Designing an antibody Fv against a thioredoxin domain-containing protein

The target is a thioredoxin domain-containing protein from leotiomyceta: MEEISDFPQYLKASNADGTHILEATAPWCSQCKAIAPFVEKLTKKYPEARFYNYNTDTALQIAQELGANQMPTFHIFKDGELKDSITGAHGKKLEEAVAKNYDGRVEDVE

Starting Fv, with heavy (HC) and light (LC) chains each numbered sequentially: VH: QITLKESGPTLVKPTQTLTLTCTVSGFSRKLSLVNWIRQPPGKALEWLGVISSSVNPYYNAAFMSRLTITKDNSKNQVVLTMNNMDPVDTATYYCARLSLKYLVIGLAYWGQGTLVTVSS VL: DIQMTQSPSSLSASVGDRVTITCKASQDSSSLLAWYQQKPGKAPKLLIYDASTRATGVPDRFSGSGYGTDFTFTISSLQPEDIATYFCQQIYLWIITFGQGTKLEIK

Predicted complex (target, then binder):
């Protein structure tokens, strides 16, 4: 999972072709830690999707742009357009949003 | 290859509302990051605004009370509306899109421009 | 609001000369600085992005440098076809600001 921290990195991630998932996090976020194993599983199941995180305390321009006031929050971009937002550590909802906006190979994971 | 084309040319009377469309065609028809820029005759470029990939519009503060930028994905168009036009708003209007290919962050794709004349 | 101060406003030089144009931003733009060439009656053409990277197909004689608030555009050996107006531009928090332009003429 790639960490992004500034406006150029945000622009490149959010406007790229394909499926891009941006997670609002912080080092002190217990819910972010709780969902992390599930997110790792998604990165393997959907290998053509790109997963990013950003620290809401330091990546202020990204947090402001996306209105991320709860952690974790996931924003799903497809081909340069925002398609969905998942607030909270809701793994099933997150996977459904990713799968809906993904047209790549799906890998079999345990 | 992406191609951008502004509607017009347009003659508008003072106080009227200008509406311009930017039609996007080619391989990438993404309407995100299309900017509107104008250039009064013999003067510098003036940025007007942009619609972002998160669909937030951003406007030049000097014009924001008069501007609306929207996109119409069904027509592959970005639409500029500017209220209360004045003769000083006479300019060539361009649409231009940021390029994000290979970390390029600049206005790499420009329309040919359209003349907007505001006069009685 | 970010302001871009570009200098000089006009410049006359001979073929083969080294030409330098500067832009100063009122705030640090984190290297989202670009340079454009505009010929009469035409849309601007992107030459340099990220302060120092040449766009595809741009000749090696065009270069840019700088960081923070102070940026420089250089033509190492001026050619007759380089007659144009040159603009700097930055993006800060989605806001694009252009410099006033430098009109370049050949002696």

All structures and binding changes here come from computational predictions of each variant's interface, not from measurements.

Trial 1. Following HC S53N/LC W94F, predicted binding is enhanced. In CDR-H2, asparagine keeps serine's backbone-to-backbone hydrogen bond with target L82 and adds a bond to target S14. In CDR-L3, phenylalanine gives up tryptophan's hydrogen bond to target E65, but still rests against target F7, L11 and E65 and now meets Y10 too. This trial cannot divide the credit, and both mutations enter the incumbent, the best design so far.

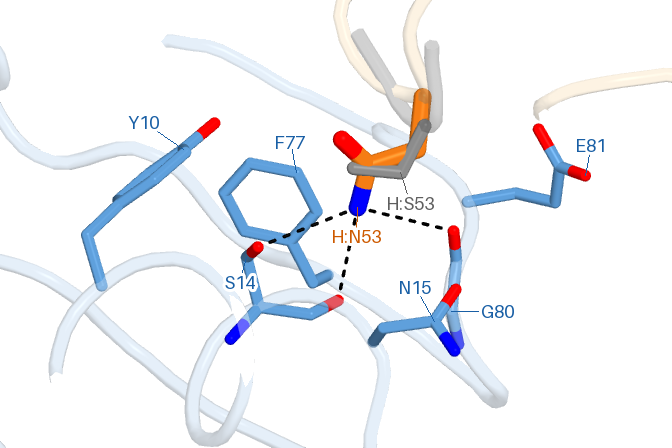
HC S53N near target S14, N15 and G80, with the old side chain gray, the new one orange and target residues blue. The close-ups each come from a single predicted structure, whose polar contacts are dashed; only those that persist from model to model count as bonds in the text.

Trial 2. HC K101T is predicted to be favorable against this target. Neither lysine nor threonine makes a lasting target contact from this CDR-H3 position, so the contacts do not explain the gain. A shorter, uncharged residue might influence the loop indirectly. The mutation is carried forward.

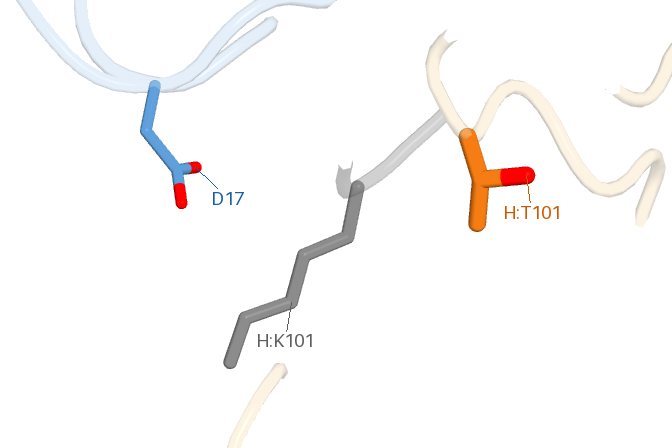
HC K101T, shown with target D17.

Trial 3. With HC S32G, modelled target engagement falls below the incumbent's. This CDR-H1 serine hydrogen-bonds to target E81 through both backbone and side chain, whereas glycine only grazes it. Losing the hydroxyl and loosening the backbone probably both cost something, and serine stays.

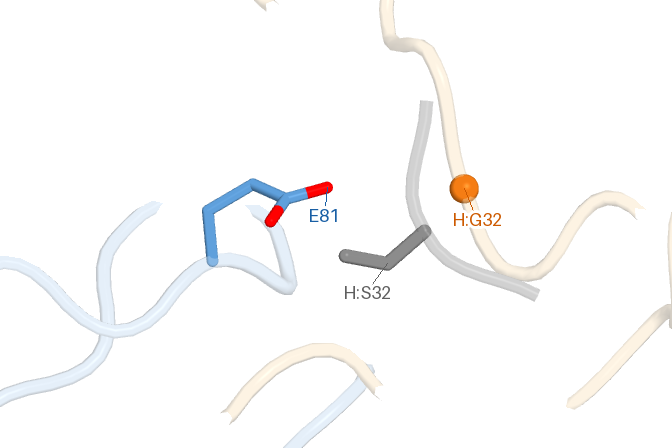
HC S32G beside target E81, with the old binder superimposed on the new pose.

Trial 4. As long as HC N53S is included, the binder is expected to underperform the incumbent by a wide margin. Serine retains the bonds to the target's S14 side chain and L82 backbone, but loses one that the incumbent's asparagine makes to the backbone of S14. This reversion isolates half of the first trial and supports keeping asparagine, whose longer amide can probably satisfy more partners at once.

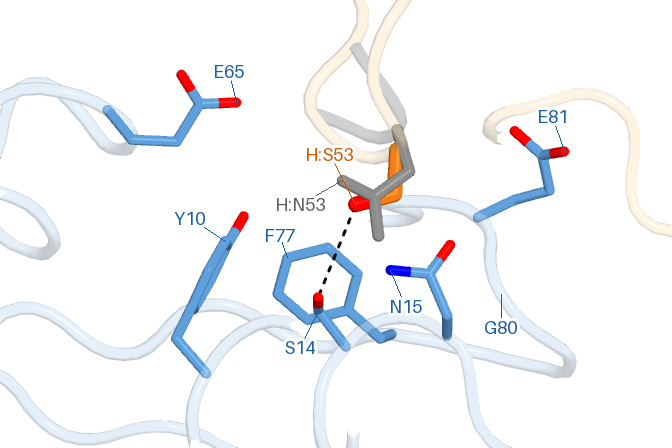
HC N53S among target Y10, S14, N15 and G80.

Trial 5. The computed effect of HC L100V on binding is positive. Like leucine, valine in this CDR-H3 position lies against target L11 and N15, while HC N56 gains contact with target E65. The compact side chain may let the loop sit more comfortably against the target helix. It joins the incumbent.

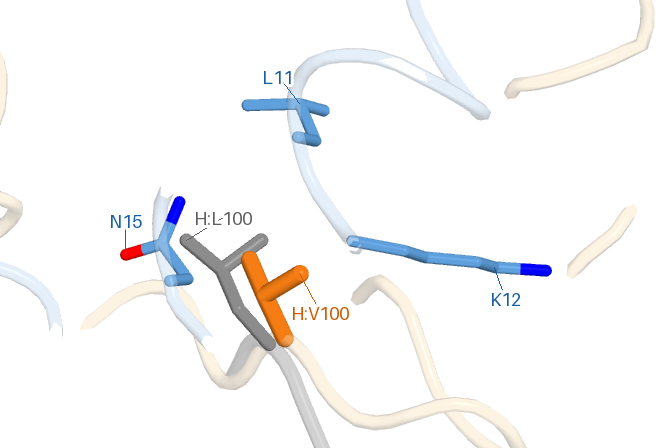
HC L100V next to target L11, K12 and N15.

Trial 6. Following HC L31V, predicted binding is reduced. Leucine in CDR-H1 only brushes target E81, and valine has no consistent target contact. So small a difference does not readily explain the loss, though leucine may help shape the loop. The incumbent stands.

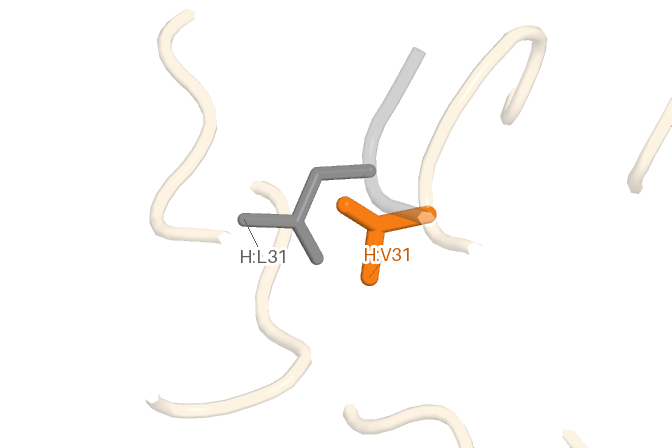
HC L31V, with no target residue close enough to draw.

Trial 7. HC V100Y is modelled as unfavorable. Valine's packing against target L11 and N15 gives way to a glancing contact with N15, and HC I105 loses touch with target K12. Since valine also outperforms leucine, this spot appears to suit a small hydrophobic side chain, and valine remains.

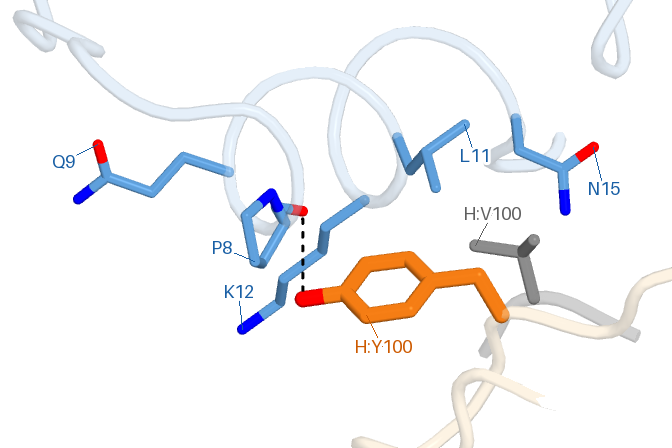
HC V100Y alongside target P8, L11, K12 and N15.

Trial 8. With HC I105W, predicted engagement drops far below the incumbent's. Isoleucine in CDR-H3 touches target L11 and K12, but tryptophan keeps only L11. Although CDR-H1 gains hydrogen bonds, HC V100 loses target L11 and HC S54 loses target F77 and L82. The bulky ring seems to shift the wider interface, and it is not kept.

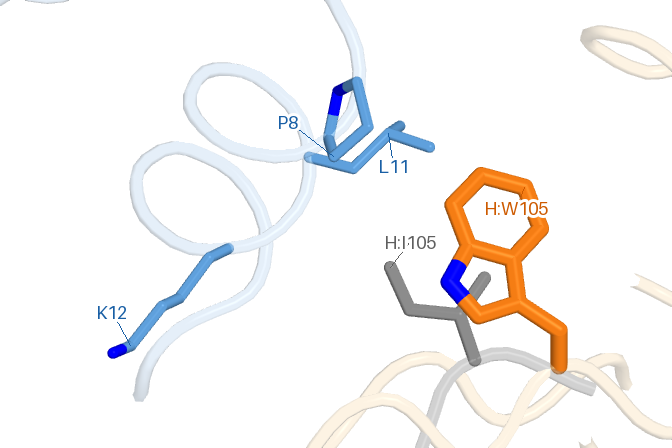
HC I105W near target P8, L11 and K12.

Trial 9. With HC K30S included, the binder is expected to track the incumbent closely. Lysine in CDR-H1 forms a salt bridge with target D17 and a hydrogen bond to the backbone of target D79. Serine bonds to target E81 instead, while neighboring HC R29 takes over both of lysine's interactions. That compensation probably hides the loss. The incumbent keeps lysine.

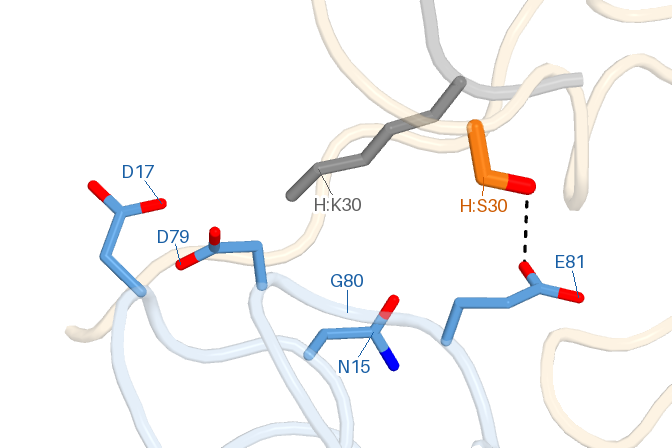
HC K30S with target D17, D79 and E81.

Trial 10. The predicted effect of LC L93K on binding is negative. Leucine in CDR-L3 nestles against target F7, Q61 and Q64, whereas lysine keeps the first two contacts and hydrogen-bonds to the third. LC Y92 also gains a bond to target Q61, but HC K30 loses its bond to target D79, and HC S54 parts from target F77 and L82. The new polar contacts apparently do not repay these losses, so leucine stays.

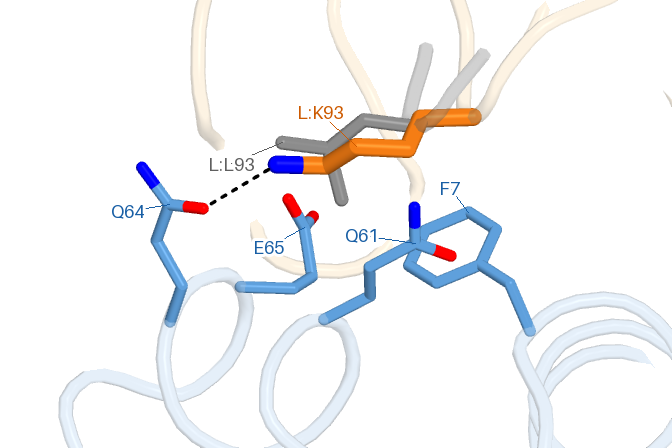
LC L93K beside target F7, Q61 and Q64.

Trial 11. Following HC K30R, computed binding is essentially unaltered. Arginine preserves the salt bridge to target D17 and the bond to the backbone of target D79, and also reaches the backbone of target N15. Either positive residue seems adequate here, and the extra contact brings no clear benefit. The incumbent is unchanged.

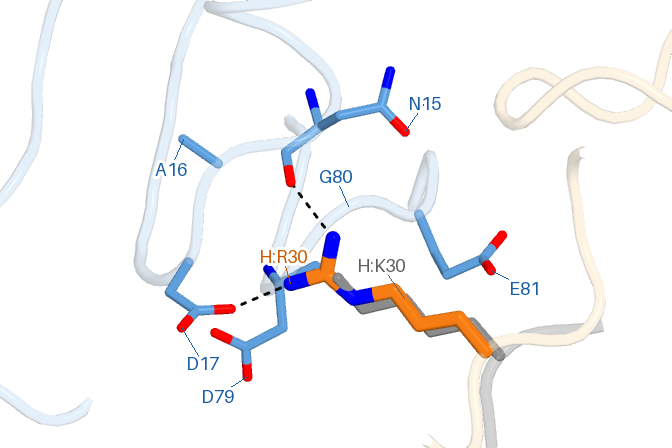
HC K30R among target N15, D17 and D79.

Trial 12. HC S54A is favorable in the prediction. Serine in CDR-H2 hydrogen-bonds to target E65 and touches target F77 and L82, while alanine simply leans on E65. The contacts alone do not explain the gain. Because other CDR-H2 residues also bond to this glutamate, the hydroxyl may not be worth the cost of removing it from water. Alanine is carried forward.

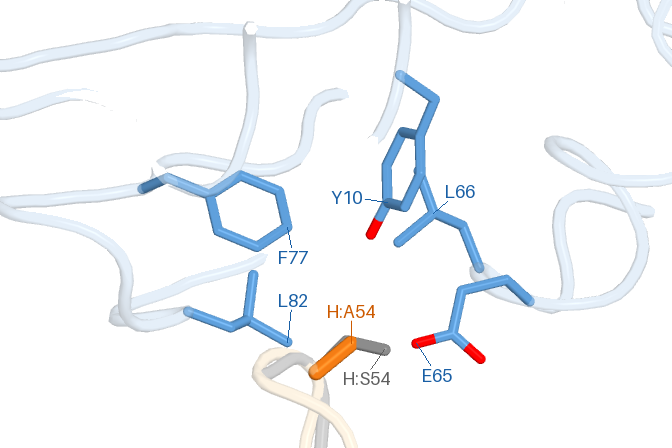
HC S54A near target E65, F77 and L82.

Trial 13. With HC S32R/N53F, modelled engagement is greatly reduced relative to the incumbent. Arginine trades serine's bond to target E81 for bonds to target N15 and the G80 backbone. Phenylalanine settles against target Y10, F77 and L82, but forfeits the asparagine's hydrogen bonds, which now involve target S14, G80 and L82. HC N56 also lets go of target E65. The lost polar network is a plausible cause, though neither mutation is tested alone. Both are discarded.

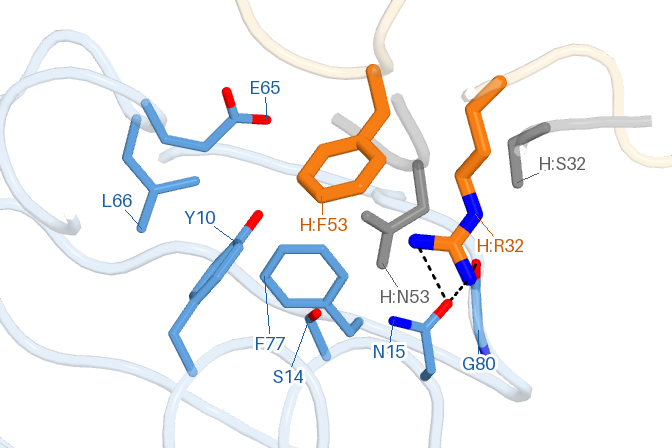
HC S32R/N53F with target Y10, N15, F77 and G80.

Trial 14. As long as it carries HC S52K/Y102W, the binder is predicted to fall far short of the incumbent. In CDR-H2, lysine replaces serine's hydrogen bond to target E65 with a salt bridge. In CDR-H3, tryptophan bonds through its backbone to target K12, which tyrosine hardly reaches. However, HC A54 loses its contact with target E65, and HC N56 its hydrogen bonds there. Lysine may crowd that site, but tryptophan could also contribute, and neither is kept.

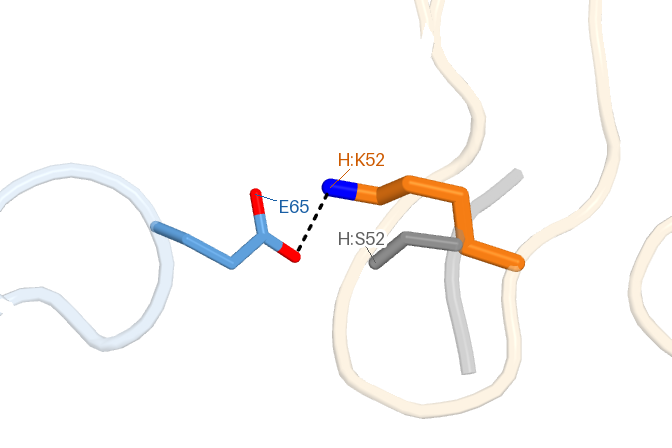
HC S52K beside target E65.

Trial 15. The computed effect of HC N53S/I105V on binding is strongly negative. Serine keeps the bonds to the target's G80 and L82 backbone and finds target N15, but loses target S14. Valine reaches only target L11, where isoleucine spans P8, L11 and K12. The result agrees with trial 4, although valine's share is unknown. The incumbent remains.

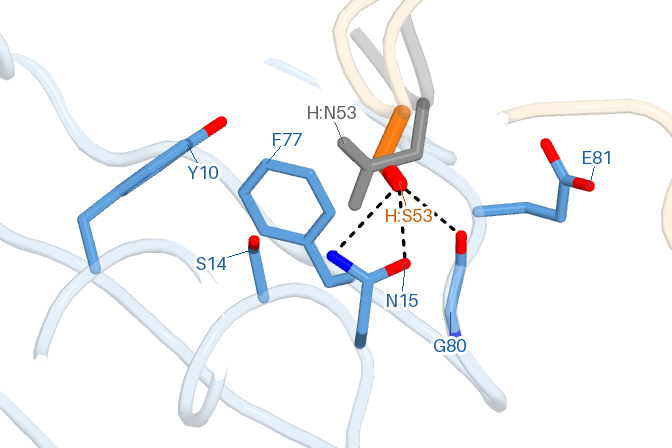
HC N53S near target S14, N15 and G80.

Trial 16. Following HC L31E/N53L, predicted binding is sharply reduced. Glutamate loses leucine's faint touch on target E81 and finds no stable partner. The new HC L53 lies against target S14 and N15 without any of asparagine's hydrogen bonds. Similar size thus seems no substitute for the amide, though trial 6 suggests that changing HC L31 can also hurt. Neither mutation is adopted.

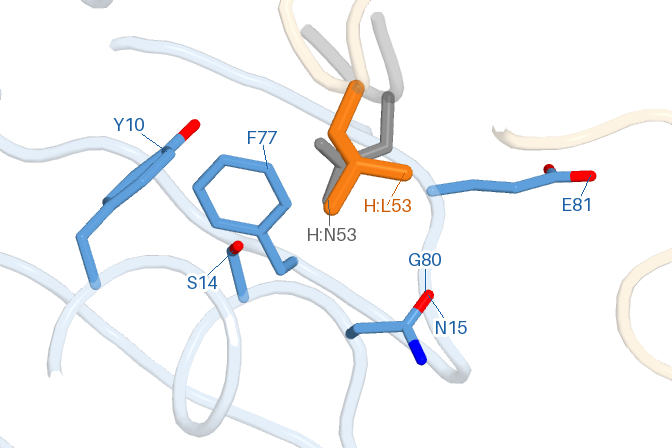
HC N53L among target Y10, S14, N15 and F77.

The best design overall carries HC S53N/S54A/L100V/K101T and LC W94F. It is predicted to bind far better than the starting Fv, and its interface is modelled with confidence.

Final sequence: VH: QITLKESGPTLVKPTQTLTLTCTVSGFSRKLSLVNWIRQPPGKALEWLGVISNAVNPYYNAAFMSRLTITKDNSKNQVVLTMNNMDPVDTATYYCARLSVTYLVIGLAYWGQGTLVTVSS VL: DIQMTQSPSSLSASVGDRVTITCKASQDSSSLLAWYQQKPGKAPKLLIYDASTRATGVPDRFSGSGYGTDFTFTISSLQPEDIATYFCQQIYLFIITFGQGTKLEIK

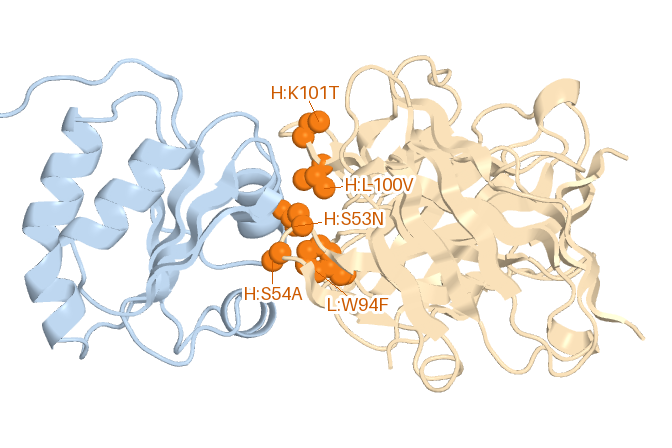
The final complex, with the target pale blue, the binder pale orange and side chains that differ from the start as orange spheres.

Against this target, the predictions favor a compact, largely polar CDR-H2. The clearest preference is for asparagine at HC 53, linking target S14 with the backbone of target G80 and L82; every variant that replaces it fares far worse. HC S52, N56 and Y58 supply hydrogen bonds to target E65, with alanine preferred to serine at HC 54. In CDR-H1, HC S32 offers a hydroxyl to target E81. Lysine or arginine at HC 30 pairs with target D17, although HC R29 can stand in.

Along the target's helices, the predictions favor hydrophobic side chains of moderate size. HC V100 and I105 together cover target P8, L11, K12 and N15, while LC S30 and L32 also meet target P8. LC Y92, L93 and F94 cover the patch formed by target F7, Y10, L11, Q61, Q64 and E65. Positions with little direct contact matter too, with leucine preferred at HC 31 and threonine at HC 101.

The modelled outcomes argue against large aromatics at HC 100 and 105, glycine at HC 32 and lysine at LC 93. Long positive side chains at HC 32 and 52 are also suspect, though they appear only in paired mutations. Overall, the predictions favor preserving the fit of the existing polar network over adding bulk or a new bond at its expense.